Client: What is the target, and where does the binder sit?

Consultant: It is an HNH nuclease domain-containing protein from Pseudomonas. The site combines hydrophobic side chains on helices with neighbouring loops and charged residues.

Client: We start with a 70-residue minibinder.

Target sequence: MAKHSPSIARNQIRRSLMAIIDPYPTADELAMLWKHFSNRCAYCDVEVSKEARDGQVDHIISAALGGKNGVHNHVLACGRCNGDEKRELDWLTFLKQKIPDQAVRDQRQQKIIAWIGDGADQSKLSEVQEEQVAEIIKQALQAFDVAVTAMRELRDQRKVNSASPESNPGDKQPGAERDPKYETGT

Starting binder: NNDDDDNARSEERMIIYLKQRMRQLLNKLKDDDDDDDDDDDKATKQVKKQMETNSEDLKELEDRMKKIRQ

Computed backbone of the complex, before any changes:
């Protein structure tokens, strides 16, 4: 698996920096969330238990889309709904797919919307501060990308030196250019 | 009865949420400084798809609220 890929690392850098200024919920706030959802998955209503560790607390609006880390942007969900089925879907779209009965779906939607509303759009960041945060993250990601490029260049230099120790700039042999077997547009 | 007011309040909260979500999706599209790989193209398509669904949900709710007001 590509657990060490630059794409995964970039996302972790963004999330870690955001957590400094937008911290995750406290234990007391998590207790309030579990109480609001009555120890049940917000989506499929299956009972989940803290002791069995089968409940997950995850963002309603993902961090990638600008979702905040505060407790009112989280729901209690079982691992199947949260980890397997919903993934990248918007939660409203997911509920439409998961719960065909409109009356049941409306009930689940109302409970989640009430929880969001209890937080009452409490963004503590002004527009200027949001721009400052975005710039800080942009600079960190750019520095990471520069390092990735530099490491790939070092890797490529090592391949050239290993394959052709006498190679000098401008020495282009026909066999030194290798087309990958599959040059697809990805 | 407070039940009718609670339902209307809940639908109004949903409309507010959907409008805020649309702004977030639009802001994500404006951030096109990340134009260096295929993952960004796939993410852009997913954002546009979510915008379409969000717009349909918003229109449906606004039409429902309009009928309630008649």
């Amino acid at each position: 698996m590509a657990k060490h890929s630059p794409s995964i690392a970039r996302n972790q850098i963004r999330r870690s920096l955001m957590a400094i200024i937008d911290p995750y919920p406290t234990a007391d706030e998590l207790a309030m969330l579990w109480k609001h959802f009555s120890n049940r998955c917000a989506y499929c209503d299956v009972e989940v238990s803290k002791e069995a560790r089968d409940g997950q607390v995850d963002h309603i609006i993902s961090a990638a889309l600008g979702g905040k880390n505060g407790v009112h942007n989280h729901v209690l969900a079982c691992g199947r709904c949260n980890g397997d089925e919903k993934r990248e879907l918007d939660w409203l779209t997911f509920l439409k797919q998961k719960i065909p009965d409109q009356a049941v779906r409306d009930q689940r939607q109302q409970k989640i919307i009430a929880w969001i509303g209890d937080g009452a759009d409490q963004s503590k960041l002004s527009e200027v501060q949001e721009e400052q945060v975005a710039e800080i993250i942009k600079q960190a990601l750019q520095a990471f990308d520069v390092a990735v490029t530099a490491m790939r260049e070092l890797r490529d230099q090592r391949k050239v030196n290993s394959a052709s120790p006498e190679s000098n700039p401008g020495d282009k042999q026909p066999g030194a250019e290798r087309d990958p077997k599959y040059e697809t547009g990805t | 009865n407070n039940d009718d007011d609670d339902n209307a309040r809940s639908e109004e909260r949903m409309i507010i949420y959907l409008k805020q979500r649309m702004r977030q999706l639009l802001n994500k599209l404006k951030d096109d400084d990340d134009d260096d790989d295929d993952d960004d193209d796939k993410a852009t398509k997913q954002v546009k798809k979510q915008m379409e669904t969000n717009s349909e949900d918003l229109k449906e709710l606004e039409d429902r609220m309009k009928k309630i007001r008649q």

Consultant: Its first helix lies along target Ile61, Leu65, Trp91, Leu92 and Ile113, while its second reaches target Glu88 and Lys96. All structures and binding changes here are model predictions, not observations. Each variant edits the parent, the best binder so far.

Client: What about Arg13Met with Leu18Ile? The old residues touch target Ile113 and Leu92, respectively.

Consultant: The modelled interaction gets weaker. Both replacements keep those partners, and binder Arg21 gains target Leu65, so the contacts don't explain the loss.

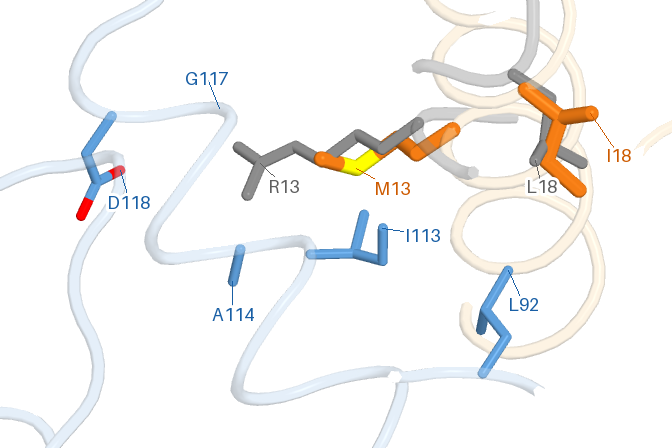
Arg13Met and Leu18Ile near target Leu92 and Ile113, with old side chains gray, new ones orange and target residues blue. In every panel, a dashed line is a polar contact in that particular model; the description keeps to bonds found in a majority of the models.

Client: And Arg13Ile with Met14Trp? Both old residues meet target Ile113, and Met14 also touches target Leu92 and Gln109.

Consultant: This pair is predicted to impair binding severely. No reliable pose emerges. Tryptophan may be too bulky here, but its effect can't be separated from isoleucine's.

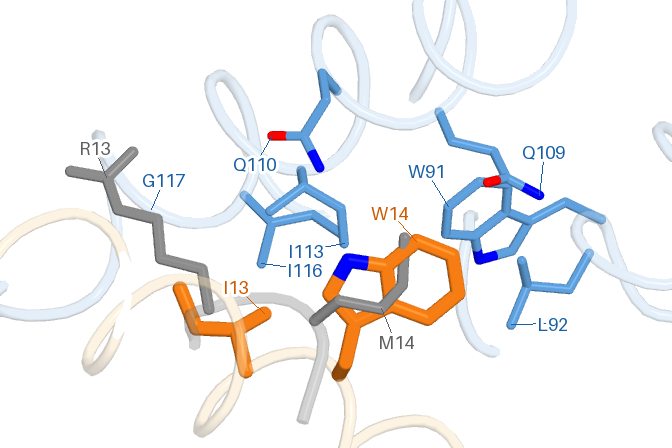
Met14Trp and Arg13Ile near target Leu92, Gln109 and Ile113.

Client: What does Arg13Leu do alone, where arginine rests against target Ile113?

Consultant: The modelled interaction is essentially unchanged, so the parent stays. Leucine keeps that contact, suggesting that arginine contributes its hydrocarbon stem more than its charge.

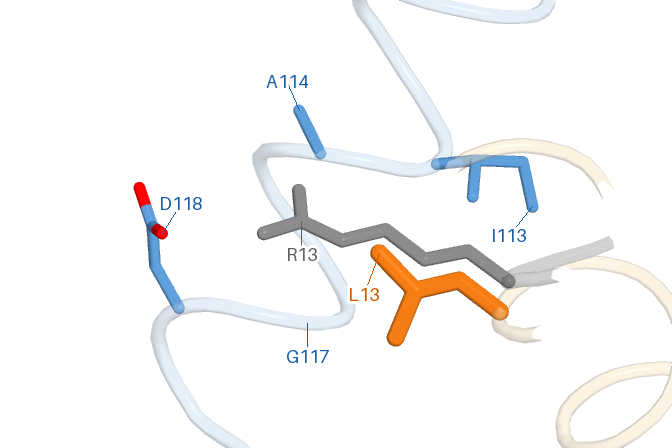
Arg13Leu beside target Ile113, Ala114 and Gly117.

Client: Take Met14Tyr with Arg21Thr. Methionine contacts target Leu92, Gln109 and Ile113, and arginine lies against target Asp90.

Consultant: Together they are predicted to impair binding. The binder's placement is uncertain, so crowding by the ring or threonine's shorter reach are only possibilities.

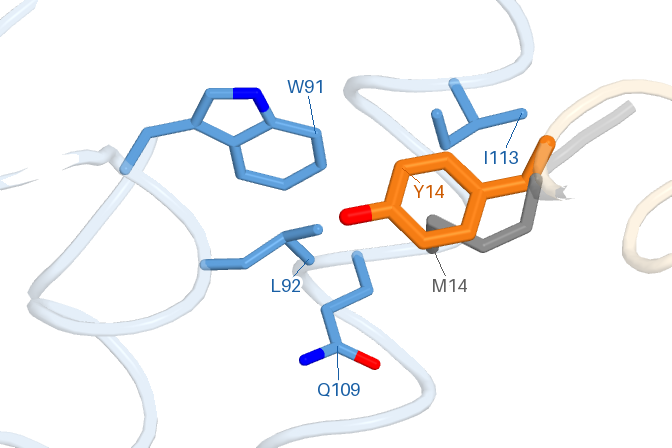
Met14Tyr near target Leu92, Gln109 and Ile113, with the variant laid onto the parent's pose.

Client: How about Arg21Gln with Gln50His? Arg21 touches target Asp90, and Gln50 hydrogen-bonds to the backbone of target Glu88.

Consultant: The modelled interaction weakens, and the pose is unreliable. Histidine might not reproduce glutamine's backbone bond, though either edit could be responsible.

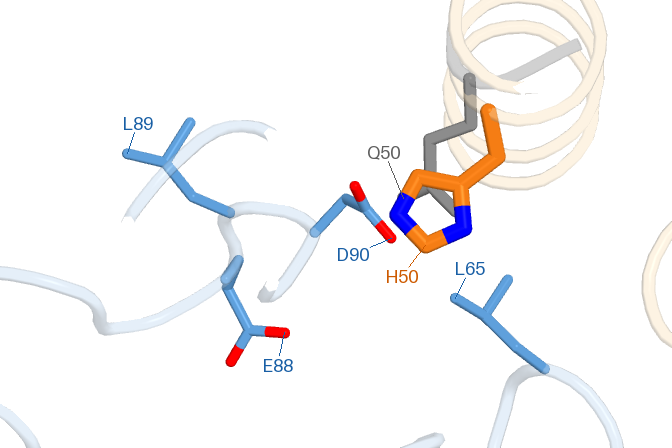
Gln50His near target Leu65, Glu88 and Asp90.

Client: What happens with Ser10Phe? Serine touches target Gln110.

Consultant: It is predicted to improve binding, and this variant becomes the parent. Phenylalanine spans target Gln109 and Gln110, while binder Met14 lets go of Gln109. The ring probably covers helix surface that serine is too small to reach.

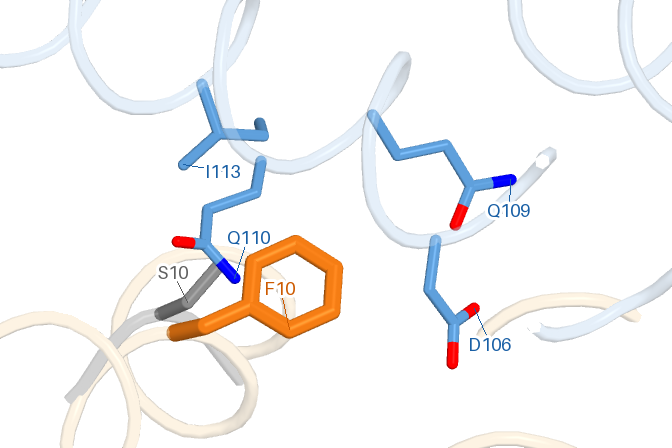
Ser10Phe beside target Gln109, Gln110 and Ile113.

Client: And Gln24Ile with Asp57His? Glutamine now only grazes target Ile61, and aspartate forms a salt bridge with target Lys96.

Consultant: The modelled interaction gets stronger, so both carry forward. Ile24 nestles against target Ile61 and Gly66. His57 trades the salt bridge for hydrogen bonds to target Asp90 and Thr93, plus packing on Leu92. Binder Tyr17 gains target Ile60, and binder Leu25 and Lys28 gain Leu65, though Lys28 loses a backbone bond to target Ala64. Better hydrophobic packing and histidine's polar ring could both contribute.

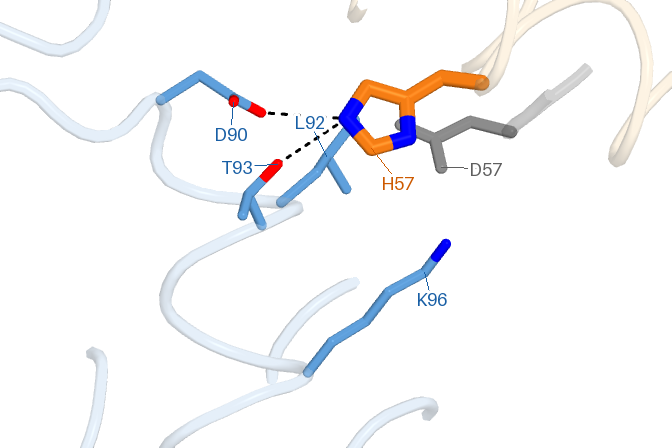
Asp57His among target Asp90, Leu92, Thr93 and Lys96.

Client: Consider Met14Gln with Glu60Lys. Met14 sits against target Leu92 and Ile113, and Glu60 pairs with target Lys96.

Consultant: The modelled interaction gets much weaker, with no trustworthy pose. Plausibly, the amide suits its hydrophobic neighbours poorly and the new lysine repels target Lys96.

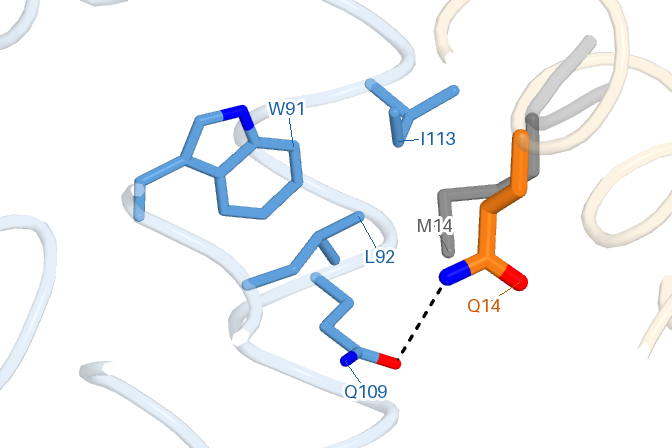
Met14Gln near target Trp91, Leu92 and Ile113.

Client: What of Phe10Ile with Leu25Glu? In this parent, Phe10 covers target Gln109, Gln110 and Ile113, and Leu25 contacts target Leu65.

Consultant: They are predicted to impair binding sharply. Ile10 exchanges target Gln109 for Ala114, Glu25 finds no lasting partner, and binder Gln50 loses its backbone bond. Removing the ring and placing a charge beside a leucine may both be costly.

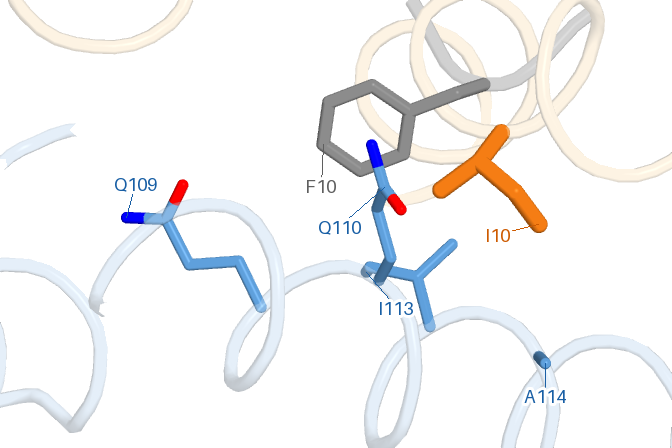
Phe10Ile beside target Gln109, Gln110, Ile113 and Ala114.

Client: And Met14Leu with Leu61Ala? Met14 touches target Leu92 and Ile113, while binder Leu61 has no consistent target contact.

Consultant: This combination is predicted to improve binding and becomes the parent. Leu14 keeps the same partners, and Ala61 remains off the interface. Less flexible leucine may fit more economically, but the contacts don't reveal which edit helps.

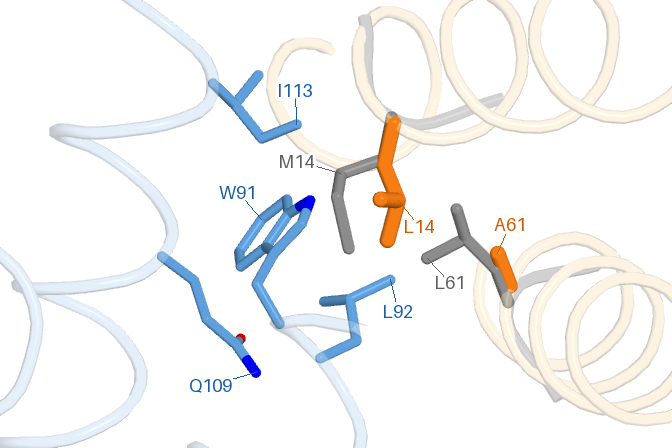
Met14Leu and Leu61Ala, with target Trp91, Leu92 and Ile113.

Client: What about Asp35Gln? Aspartate forms salt bridges with the target's Arg10 and Arg14.

Consultant: Predicted binding holds about level, and the parent keeps aspartate. Glutamine makes no persistent contact, so those bridges seem to add little, perhaps because water competes for the charges.

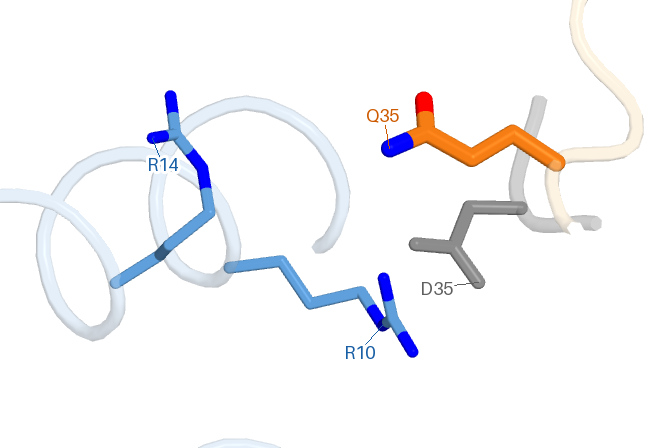
Asp35Gln near target Arg10 and Arg14.

Client: And Arg21Glu, where arginine now leans on target Ile61?

Consultant: The modelled interaction hardly changes, so arginine stays. Glutamate also touches target Ile61. Binder Lys28 gains target Gly66, and binder Gln50 swaps its backbone bond for contact with target Asp90. The side chain's stem apparently matters more than the sign of its charge.

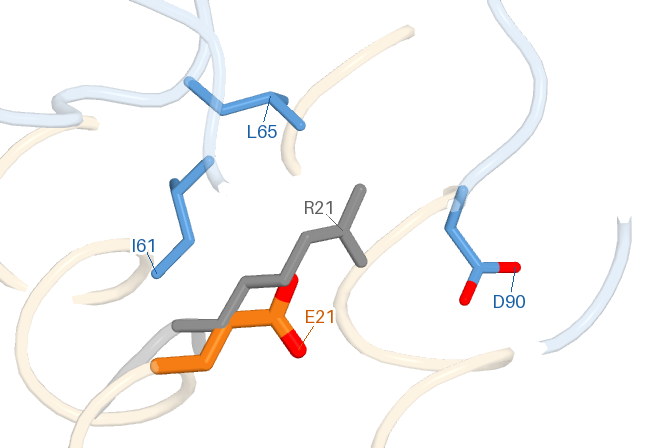
Arg21Glu near target Ile61, Leu65 and Asp90.

Client: How does Leu18Ile fare with Lys28His? Leu18 just brushes target Leu92, and Lys28 lies against target Leu65.

Consultant: The modelled interaction becomes far weaker. Ile18 packs against target Leu92, and His28 keeps Leu65 while bonding to the backbone of target Ala64. However, binder Tyr17 loses target Ile60 and Ile61, and binder Ile24 also loses Ile61. The helix may shift, sacrificing central packing for local gains.

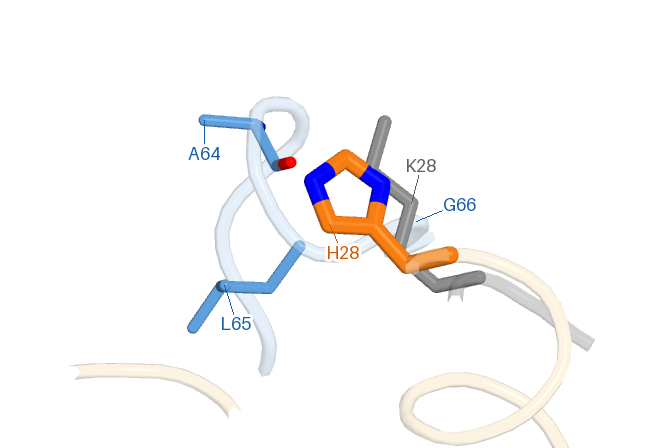
Lys28His beside target Ala64, Leu65 and Gly66.

Client: What about Leu14Gly with Leu18Phe? Leu14 contacts target Leu92 and Ile113, and Leu18 skims target Leu92.

Consultant: These edits are predicted to impair binding. Phe18 meets target Leu92 and binder Thr53 bonds to target Asp90, but Gly14 scarcely reaches Ile113. Binder Arg13, Tyr17 and Asp35 lose target Ile113, Ile60 and Arg14, respectively. Glycine probably leaves a gap and loosens the helix, though phenylalanine's share is unknown.

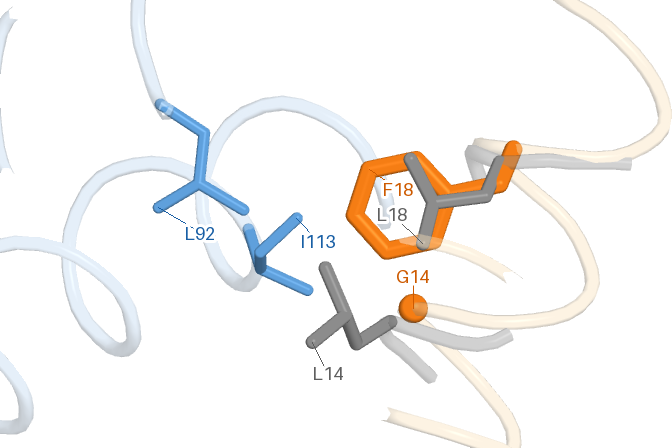
Leu14Gly and Leu18Phe near target Leu92 and Ile113.

Client: And Gln46Asn with Gln50Ile? Gln46 lightly touches target Leu65 and Glu88, while Gln50 contacts Leu65 and bonds to Glu88's backbone.

Consultant: The modelled interaction gets weaker. Asn46 only grazes target Leu65, and Ile50 keeps Leu65 but its side chain cannot hydrogen-bond. Binder Arg21 gains a salt bridge with target Asp90. The lost backbone bond may matter, but it also disappears with Arg21Glu at no evident cost.

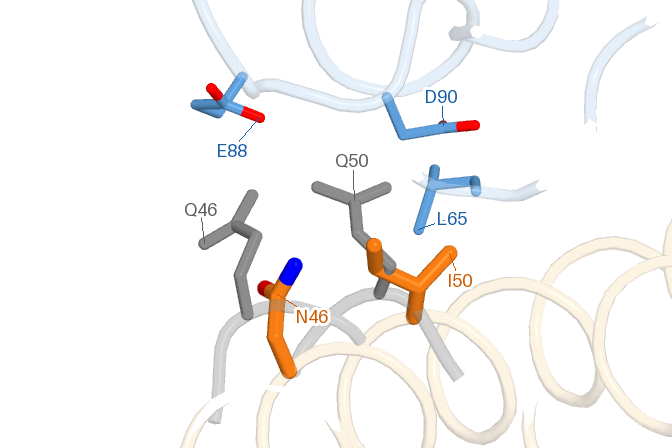
Gln50Ile and Gln46Asn near target Leu65, Glu88 and Asp90.

Client: Which design comes out best?

Consultant: The one carrying Ser10Phe, Met14Leu, Gln24Ile, Asp57His and Leu61Ala. It is predicted to bind far better than the starting binder, with a confidently modelled interface.

Final binder: NNDDDDNARFEERLIIYLKQRMRILLNKLKDDDDDDDDDDDKATKQVKKQMETNSEHLKEAEDRMKKIRQ

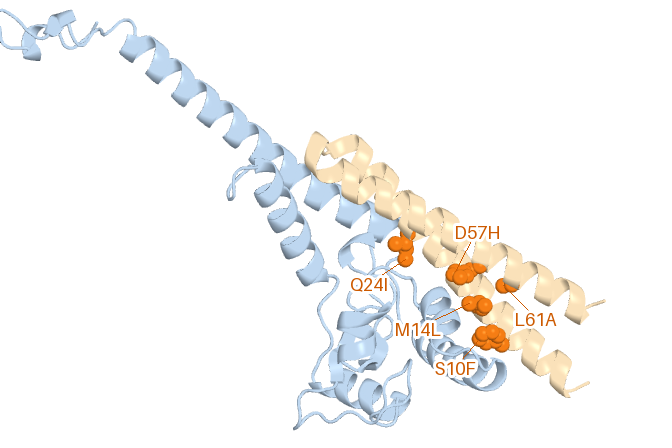
The whole final complex, with the target pale blue, the binder pale orange and side chains that differ from the start as orange spheres.

Client: So what does this target want from a binder?

Consultant: The predictions favor a largely hydrophobic stripe on the first helix. That means a broad ring at binder position 10 over target Gln109, Gln110 and Ile113, leucine at 14 against target Leu92 and Ile113, and aliphatic side chains at 24 and 25 against target Ile61 and Leu65. Binder Tyr17, never edited, sits centrally, packing among the target's isoleucines and hydrogen-bonding to target Trp91.

On the second helix, they favor polar partners: histidine at 57 for target Asp90 and Thr93, glutamine at 50 for target Glu88's backbone, and glutamate at 60 for target Lys96. Charge seems negotiable at binder positions 13, 21 and 35.

They disfavor variants with aromatic, polar or glycine replacements at 14, isoleucine at 18, glutamate at 25 or lysine at 60, although each comes paired with another edit. Above all, they argue against adding contacts at the expense of packing around target Ile60 and Ile61.